Designing a minibinder against a Chitinophagaceae ABC transporter ATPase

This site asks a binder to satisfy several kinds of chemistry at once. A threonine-rich loop presents hydroxyl and backbone groups, which are costly to bury without hydrogen-bond partners. Alongside it are nonpolar tryptophan, methionine and valine side chains, mixed with positively charged arginine and lysine. The target is an ABC transporter ATPase from a Chitinophagaceae bacterium, possibly a single domain of it, and the binder is an 80-residue protein with three helices.

Target sequence: MKTENWKAELPQGFSTESRVWIYQANRQLNESETNQLKEKLDIFCDEWMSHGRPVKGWAKILFNQFIVFISDDTQDRLCGSAVDNSIRFIKEIENQFELSLLDRMMMAFLVNDHIKVYPVNKINQALENGLINEDTLYFNNTVTTKSSLENNWIMKLKESWLAKKINLPKMI

Starting binder: NSSSSEEERRRRLEKAARKLIKKARKLMKKYPNNKYLQEMLKDLIKEIEEELENGTLTEDDYREHDLWYEILEELAKQSQ

Computed backbone of the complex, before any changes:
């Protein structure tokens, strides 16, 4: 799986400071599910409002596993209720597709062209067992801007904030 | 205007960071005998305080800190 082609899918005409949210599914979606989700995301973005005005928004599923929202609110600032509406939509998707999209304790890696997900408390074991290593690409879902999405989402584990934490001798 | 909007965004970010420090201190008090948690939360607080003091805290930094706090809270619960 080549990870660099995904950037071409990102919206043109959005500021580099556009706000980003990434929701990671607990499994990959099949083609039928992906097509249905794409349609629902398009409808959500068409109806997405802030302060009674349309949000400059974009949403797509990437790698059949990550739902990515981008909003360019540099000209018209996104309100808290608009963010709440996107979270409500995510919860609806969880129910409709029987997915988990809000579990932040699950860390995703690219292993032999497949996305592998481990609970954070199993990362040291995965390293010790050779399932991942410090050069394995990690999906850093903490990025907040279009710029940091483009530059810091998919990165070597050793270069990530997570690497600073996983070298500790004990996790309780 | 855009300058005022950026100042307000900065102010809200730093307020959120100070709130996260308070949450971390509360968690330390909740699990006083968990030495690993104490060390990790002290380090987290120190990192946030340095970023606040130096004016270097970014929204990416905050989201990383918030996630790490949530991880630590969950691990503390599981250790019972």
């Amino acid at each position: 799986m080549k990870t660099e082609n995904w950037k071409a899918e990102l919206p043109q005409g959005f500021s580099t400071e556009s706000r980003v949210w990434i929701y990671q599914a607990n499994r990959q979606l099949n083609e039928s599910e992906t097509n249905q989700l794409k349609e629902k995301l398009d409808i959500f973005c068409d109806e997405w409002m802030s302060h009674g005005r349309p949000v400059k928004g974009w949403a797509k599923i990437l790698f059949n596993q990550f739902i990515v929202f981008i909003s360019d609110d540099t000209q018209d600032r996104l309100c808290g209720s608009a963010v709440d509406n996107s979270i409500r939509f995510i919860k609806e998707i969880e129910n409709q597709f029987e997915l988990s999209l809000l579990d932040r304790m699950m860390m995703a890696f690219l292993v032999n062209d497949h996305i592998k997900v481990y609970p954070v408390n199993k990362i040291n074991q995965a390293l010790e067992n050779g399932l991942i290593n410090e050069d394995t690409l990690y999906f850093n879902n903490t990025v907040t801007t279009k710029s940091s999405l483009e530059n810091n989402w998919i990165m070597k584990l050793k270069e990530s904030w997570l690497a600073k934490k996983i070298n500790l001798p004990k996790m309780i | 205007n855009s300058s005022s909007s950026e100042e307000e965004r900065r102010r809200r970010l730093e307020k959120a960071a100070r709130k996260l420090i308070k949450k971390a201190r509360k968690l330390m008090k909740k699990y006083p005998n968990n030495k690993y948690l104490q060390e990790m939360l002290k380090d987290l607080i120190k990192e946030i305080e340095e970023e606040l003091e130096n004016g270097t805290l970014t929204e990416d930094d905050y989201r990383e800190h918030d996630l790490w706090y949530e991880i630590l809270e969950e691990l503390a619960k599981q250790s019972q």

All structures and binding effects described here come from computer prediction, not from experiment.

At the start, binder helix 3 makes most of the contacts, reaching the target's T142–T144 loop, R104, M105, V120 and W161. On helix 2, binder E47 pairs with target K165. Each round alters the template, meaning the best design so far, and the residues changed always belong to the binder.

Round 1. D60Y is predicted to weaken binding greatly. The aspartate, on helix 3, hydrogen-bonds to the backbone of target T144 and the side chains of T144 and S148. Tyrosine only rests against S148, and binder E59 and Y36 also lose their contacts with target T144 and M171. The ring probably cannot reproduce the carboxylate's compact set of hydrogen bonds.

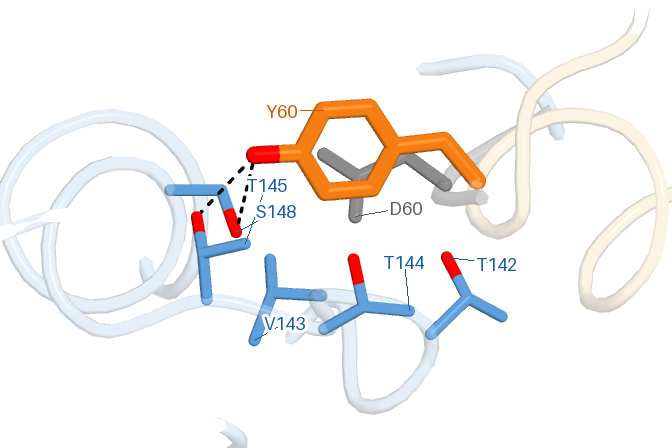
D60Y beside target T142–T145 and S148, with the old side chain gray, the new one orange and target residues blue. Dashes in these pictures mark polar contacts in a single prediction; the text counts only contacts that most of the models share.

Round 2. R63Q, on helix 3, gives a predicted gain and becomes the template. Arginine hydrogen-bonds to the backbone of target V20 and V143 and lies against T142 and T144. The shorter, neutral glutamine keeps only the threonine contacts, while binder D60 stops packing on target T144 and binder Y36 leaves target M171. These losses do not explain the gain, although glutamine may be less costly to bury than a charged group.

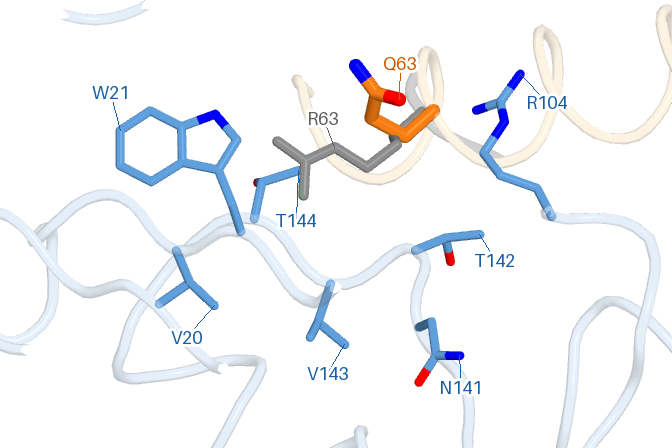
R63Q among target V20, W21, R104 and N141–T144.

Round 3. D60A brings a large predicted loss. Alanine cannot make the hydrogen bonds to target T144 and S148 and only grazes T142 and T144, while binder Q63 also loses its hold on T144. Since a small replacement fares poorly as well as a bulky one, the missing hydrogen bonds are the likely cause.

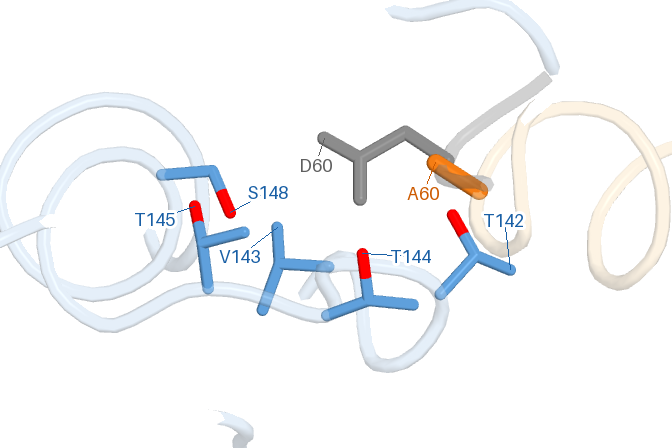
D60A with target T142–T145 and S148.

Round 4. S5T leaves predicted binding about the same. The serine, near the start of helix 1, only brushes target R77, and threonine makes no lasting contact. The change is not kept.

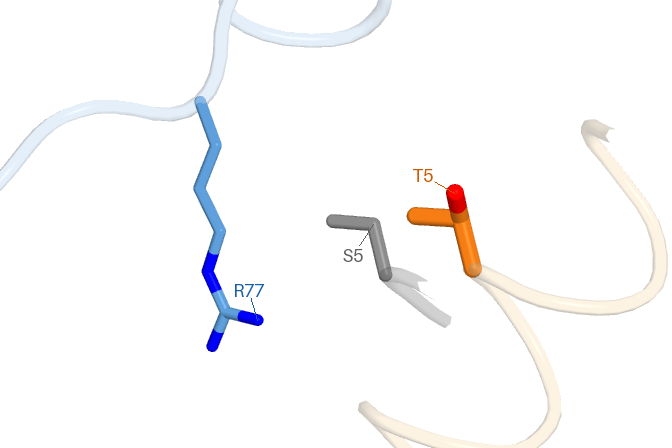
S5T and target R77.

Round 5. S2M and E70L together have no clear predicted effect. Position 2, on helix 1, has no stable target contact either way. On helix 3, leucine gives up the salt bridge to target R104 and lightly touches R104 and M105. Binder D60 regains packing on target T144, while binder L67 loses target T142. The E70 bridge appears dispensable, and the template stands.

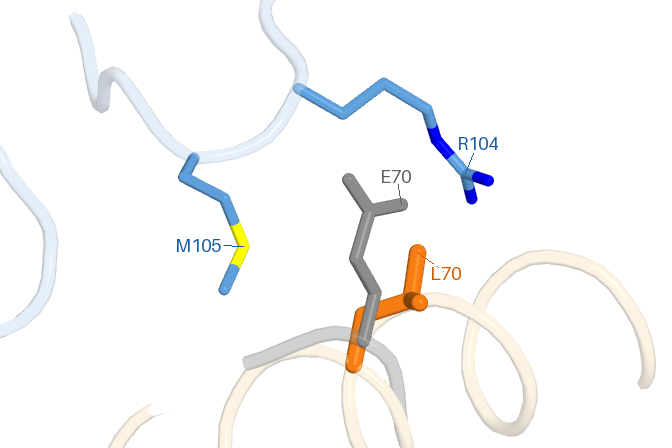
E70L next to target R104 and M105.

Round 6. R9I with E64W is predicted to weaken binding sharply. On helix 1, isoleucine keeps contact with target R77 and removes a pairing of like charges. On helix 3, E64 lies against target T142 and W161, whereas tryptophan meets W161 and L162. The binder shifts, breaking its E47 bridge to target K165, its L67 contact with T142 and its W68 contact with W161. Crowding by the indole is plausible, but neither change is tested alone.

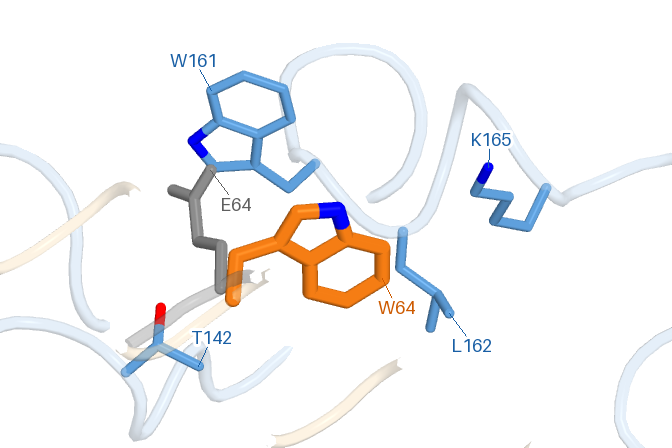
E64W with target T142, W161, L162 and K165.

Round 7. For L67P, the predicted loss is large. Leucine sits in the middle of helix 3 against target R104, T142 and W161, and the proline variant has no reliably placed complex. Proline has less nonpolar reach and no backbone NH, so it probably both removes packing and distorts the helix.

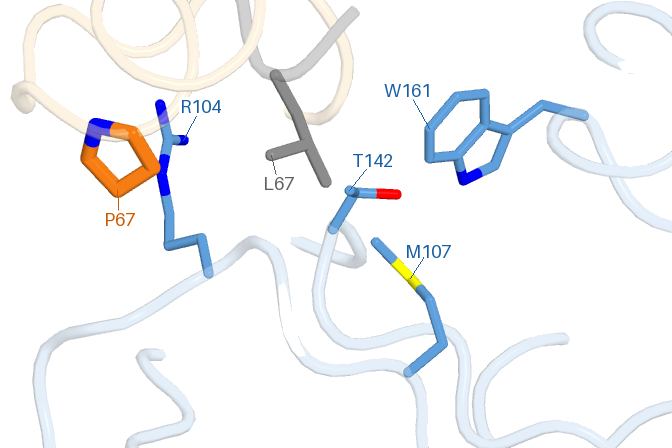
L67P laid onto the earlier design's pose, with target R104, M107, T142 and W161.

Round 8. D66V and E70K leave predicted binding essentially unchanged and are not kept. Both original helix 3 residues form salt bridges with target R104. Valine scarcely reaches it, and lysine puts a positive charge nearby. These ion pairs seem to contribute little overall, perhaps because water competes for them.

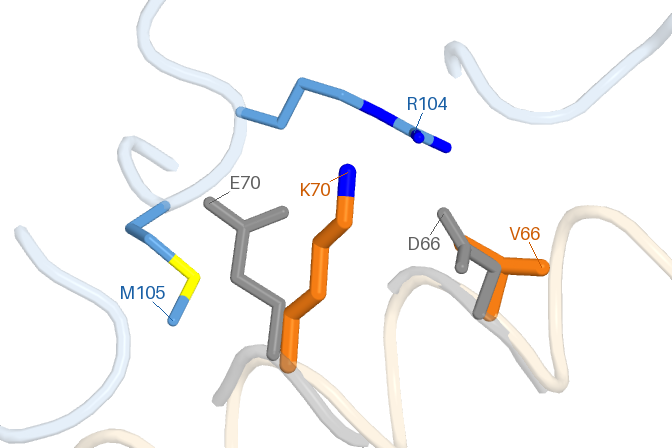
D66V and E70K near target R104 and M105.

Round 9. E6A, on helix 1, is predicted to be neutral. A marginal contact with target R77 disappears, binder E8 forms a salt bridge with that arginine, and binder R9 no longer lies close to it. The charges rearrange without evident benefit, and the template stays.

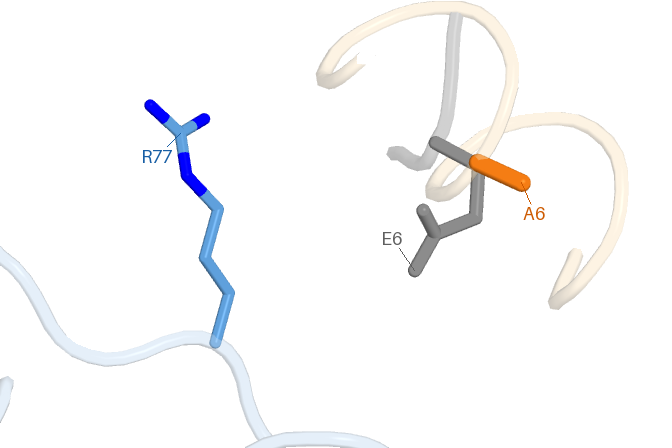
E6A and target R77.

Round 10. E47Y with E74D produces a large predicted loss. In the template, E47 bridges to target K165, while E74 on helix 3 only skims target M105. The variant cannot be positioned with confidence, so its contacts are unknown. Tyrosine lacks the charge that complements lysine, and aspartate is less favorable in a helix than glutamate, so either could contribute.

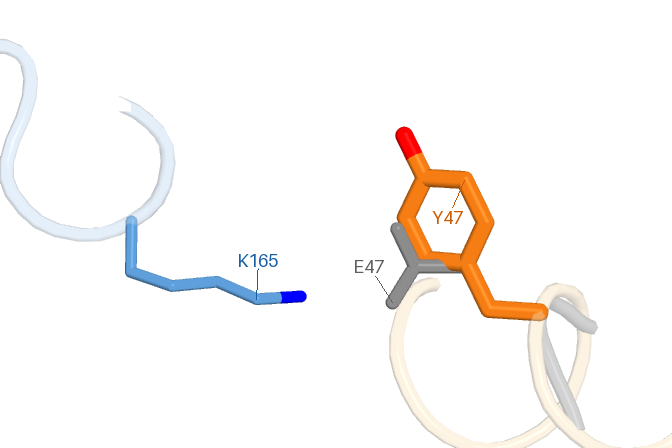
E47Y laid onto the earlier design's pose, with target K165.

Round 11. E47L with Q78Y is predicted to weaken binding severely. Leucine cannot form the bridge to target K165, and tyrosine replaces a glutamine at the end of helix 3 that hardly contacts target N121. Again no dependable complex emerges. The loss of E47 is common to this round and the previous one, which implicates it without isolating it.

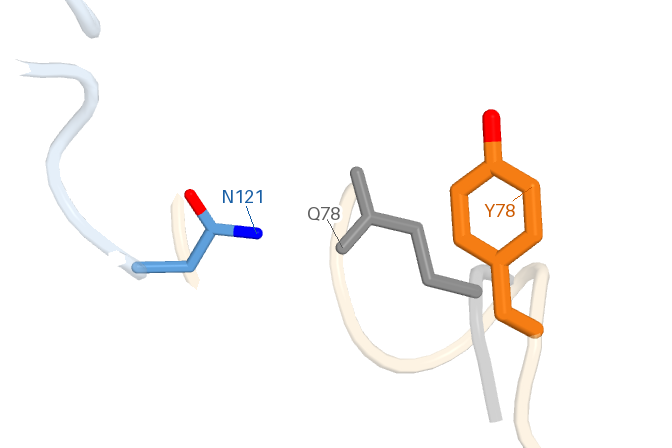
Q78Y laid onto the earlier design's pose, with target N121.

Round 12. S5T with E59S is predicted to strengthen binding, and both enter the template. On helix 3, E59 only lies against target T144, whereas serine keeps that contact and adds a hydrogen bond. Position 5 again loses its faint contact with target R77, and binder R9 is no longer near that like charge. Because S5T alone is neutral in round 4, E59S probably supplies the gain, its short hydroxyl side chain suiting the polar loop.

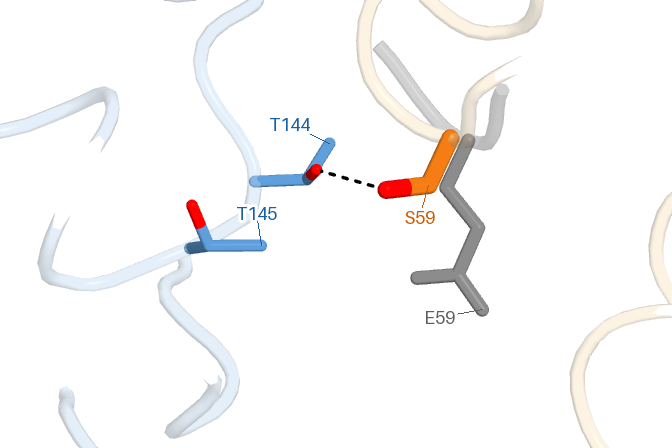
E59S beside target T144 and T145.

Round 13. Q78E makes little predicted difference and is not adopted. Glutamate turns a glancing contact with target N121 into a hydrogen bond. At the end of a helix, such a bond may be too mobile or exposed to add much.

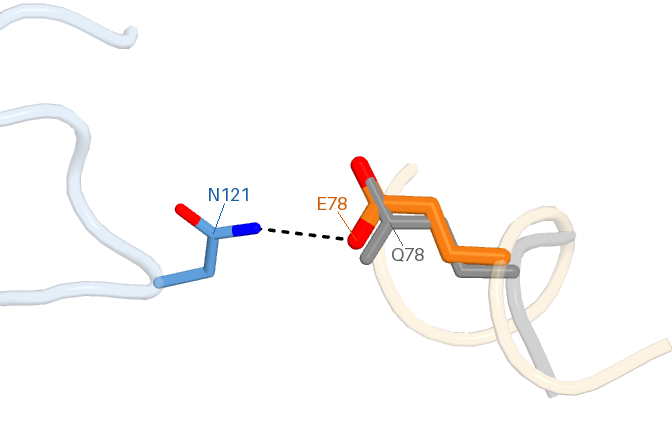
Q78E and target N121.

Round 14. With S3T, predicted binding holds steady and the template is retained. Neither side chain engages the target consistently from the tip of helix 1, so the added methyl group has no evident partner.

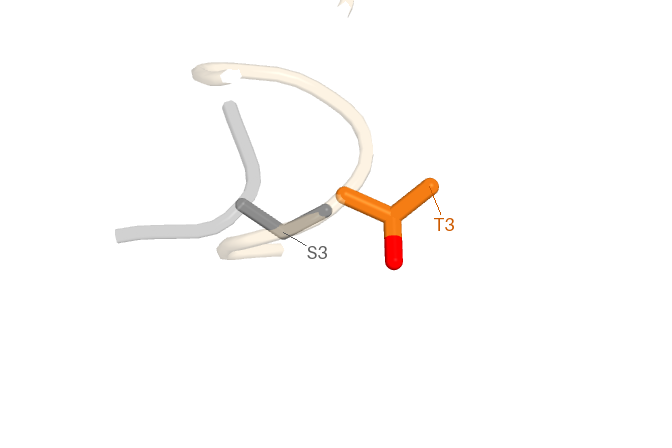
S3T, with no target residue close enough to be drawn.

Round 15. Y36A yields no clear predicted gain or loss and is not kept. In this template the helix 2 tyrosine makes only slight contact with target K165, and alanine makes no persistent contact. Binder R9 returns to the vicinity of target R77. The ring appears to contribute little here.

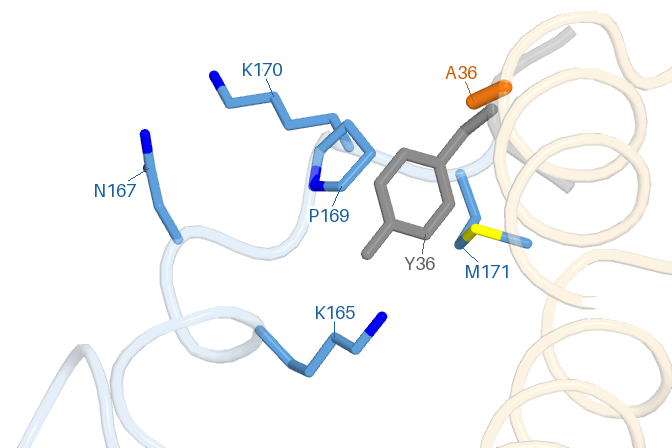
Y36A with target K165, N167 and P169–M171.

Round 16. D60N is predicted to weaken binding. In this template, aspartate lies against target V143 and hydrogen-bonds to T144 and S148, using its own backbone as well as its side chain. Asparagine only grazes T142–T144, and binder R9 again approaches target R77. Even this similarly sized amide loses the network, suggesting that the loop needs the carboxylate's charge or its two acceptor oxygens.

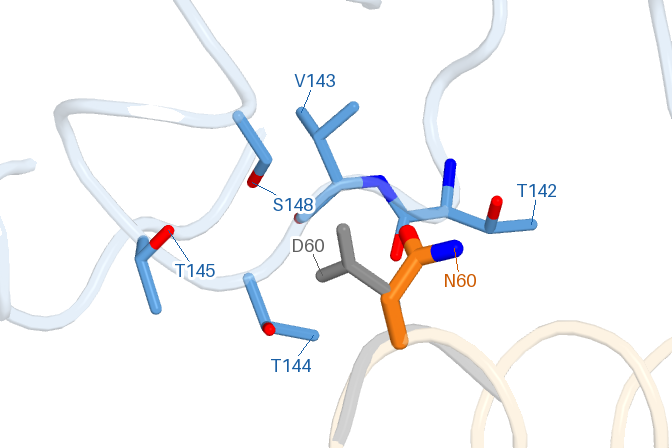
D60N against target T142–T145 and S148.

Round 17. Q63E with D66S gives a large predicted loss. Position 63 leaves target T142 and T144, and position 66 loses its bridge to target R104. The binder moves, taking its S59 off target T144, its D60 off V143 and its R12 away from R77. The tolerated replacement of D66 in round 8 casts suspicion on the new charge at 63, though the two changes are not separated.

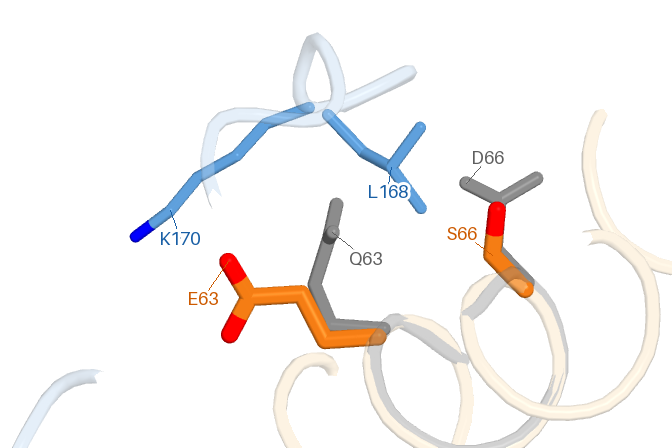
Q63E and D66S, with the old binder laid onto the new pose and target L168 and K170 drawn.

The best design is the template from round 12, which carries S5T, E59S and R63Q. It is predicted to bind more strongly than the start, and its interface is modelled with confidence.

Final binder: NSSSTEEERRRRLEKAARKLIKKARKLMKKYPNNKYLQEMLKDLIKEIEEELENGTLTSDDYQEHDLWYEILEELAKQSQ

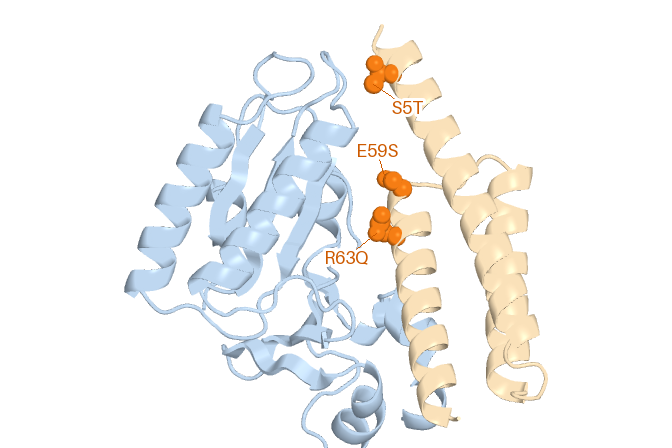
The whole final complex, with the target pale blue, the binder pale orange and side chains that differ from the start as orange spheres.

The predictions favor a binder whose helix 3 closely matches the target's threonine loop. Binder position 60 needs aspartate to hydrogen-bond with target T144 and S148, and tyrosine, alanine and asparagine all give predicted losses there. Beside it, the preferred residues are neutral and polar: serine at 59 and glutamine, in place of arginine, at 63.

Nonpolar contact comes from binder L67 against target R104, T142 and W161, from binder W68 against W161 and K165, and from binder I71 against M105 and V120, although the last two positions are untested. Proline at 67 should be avoided. On the weaker evidence of paired changes, the predictions also favor keeping binder E47 opposite target K165 and avoiding a bulky ring at 64 or a negative charge at 63. The salt bridges from binder positions 66 and 70 to target R104 appear optional, and the changes tried alone at 3, 5, 6, 36 and 78 make little predicted difference.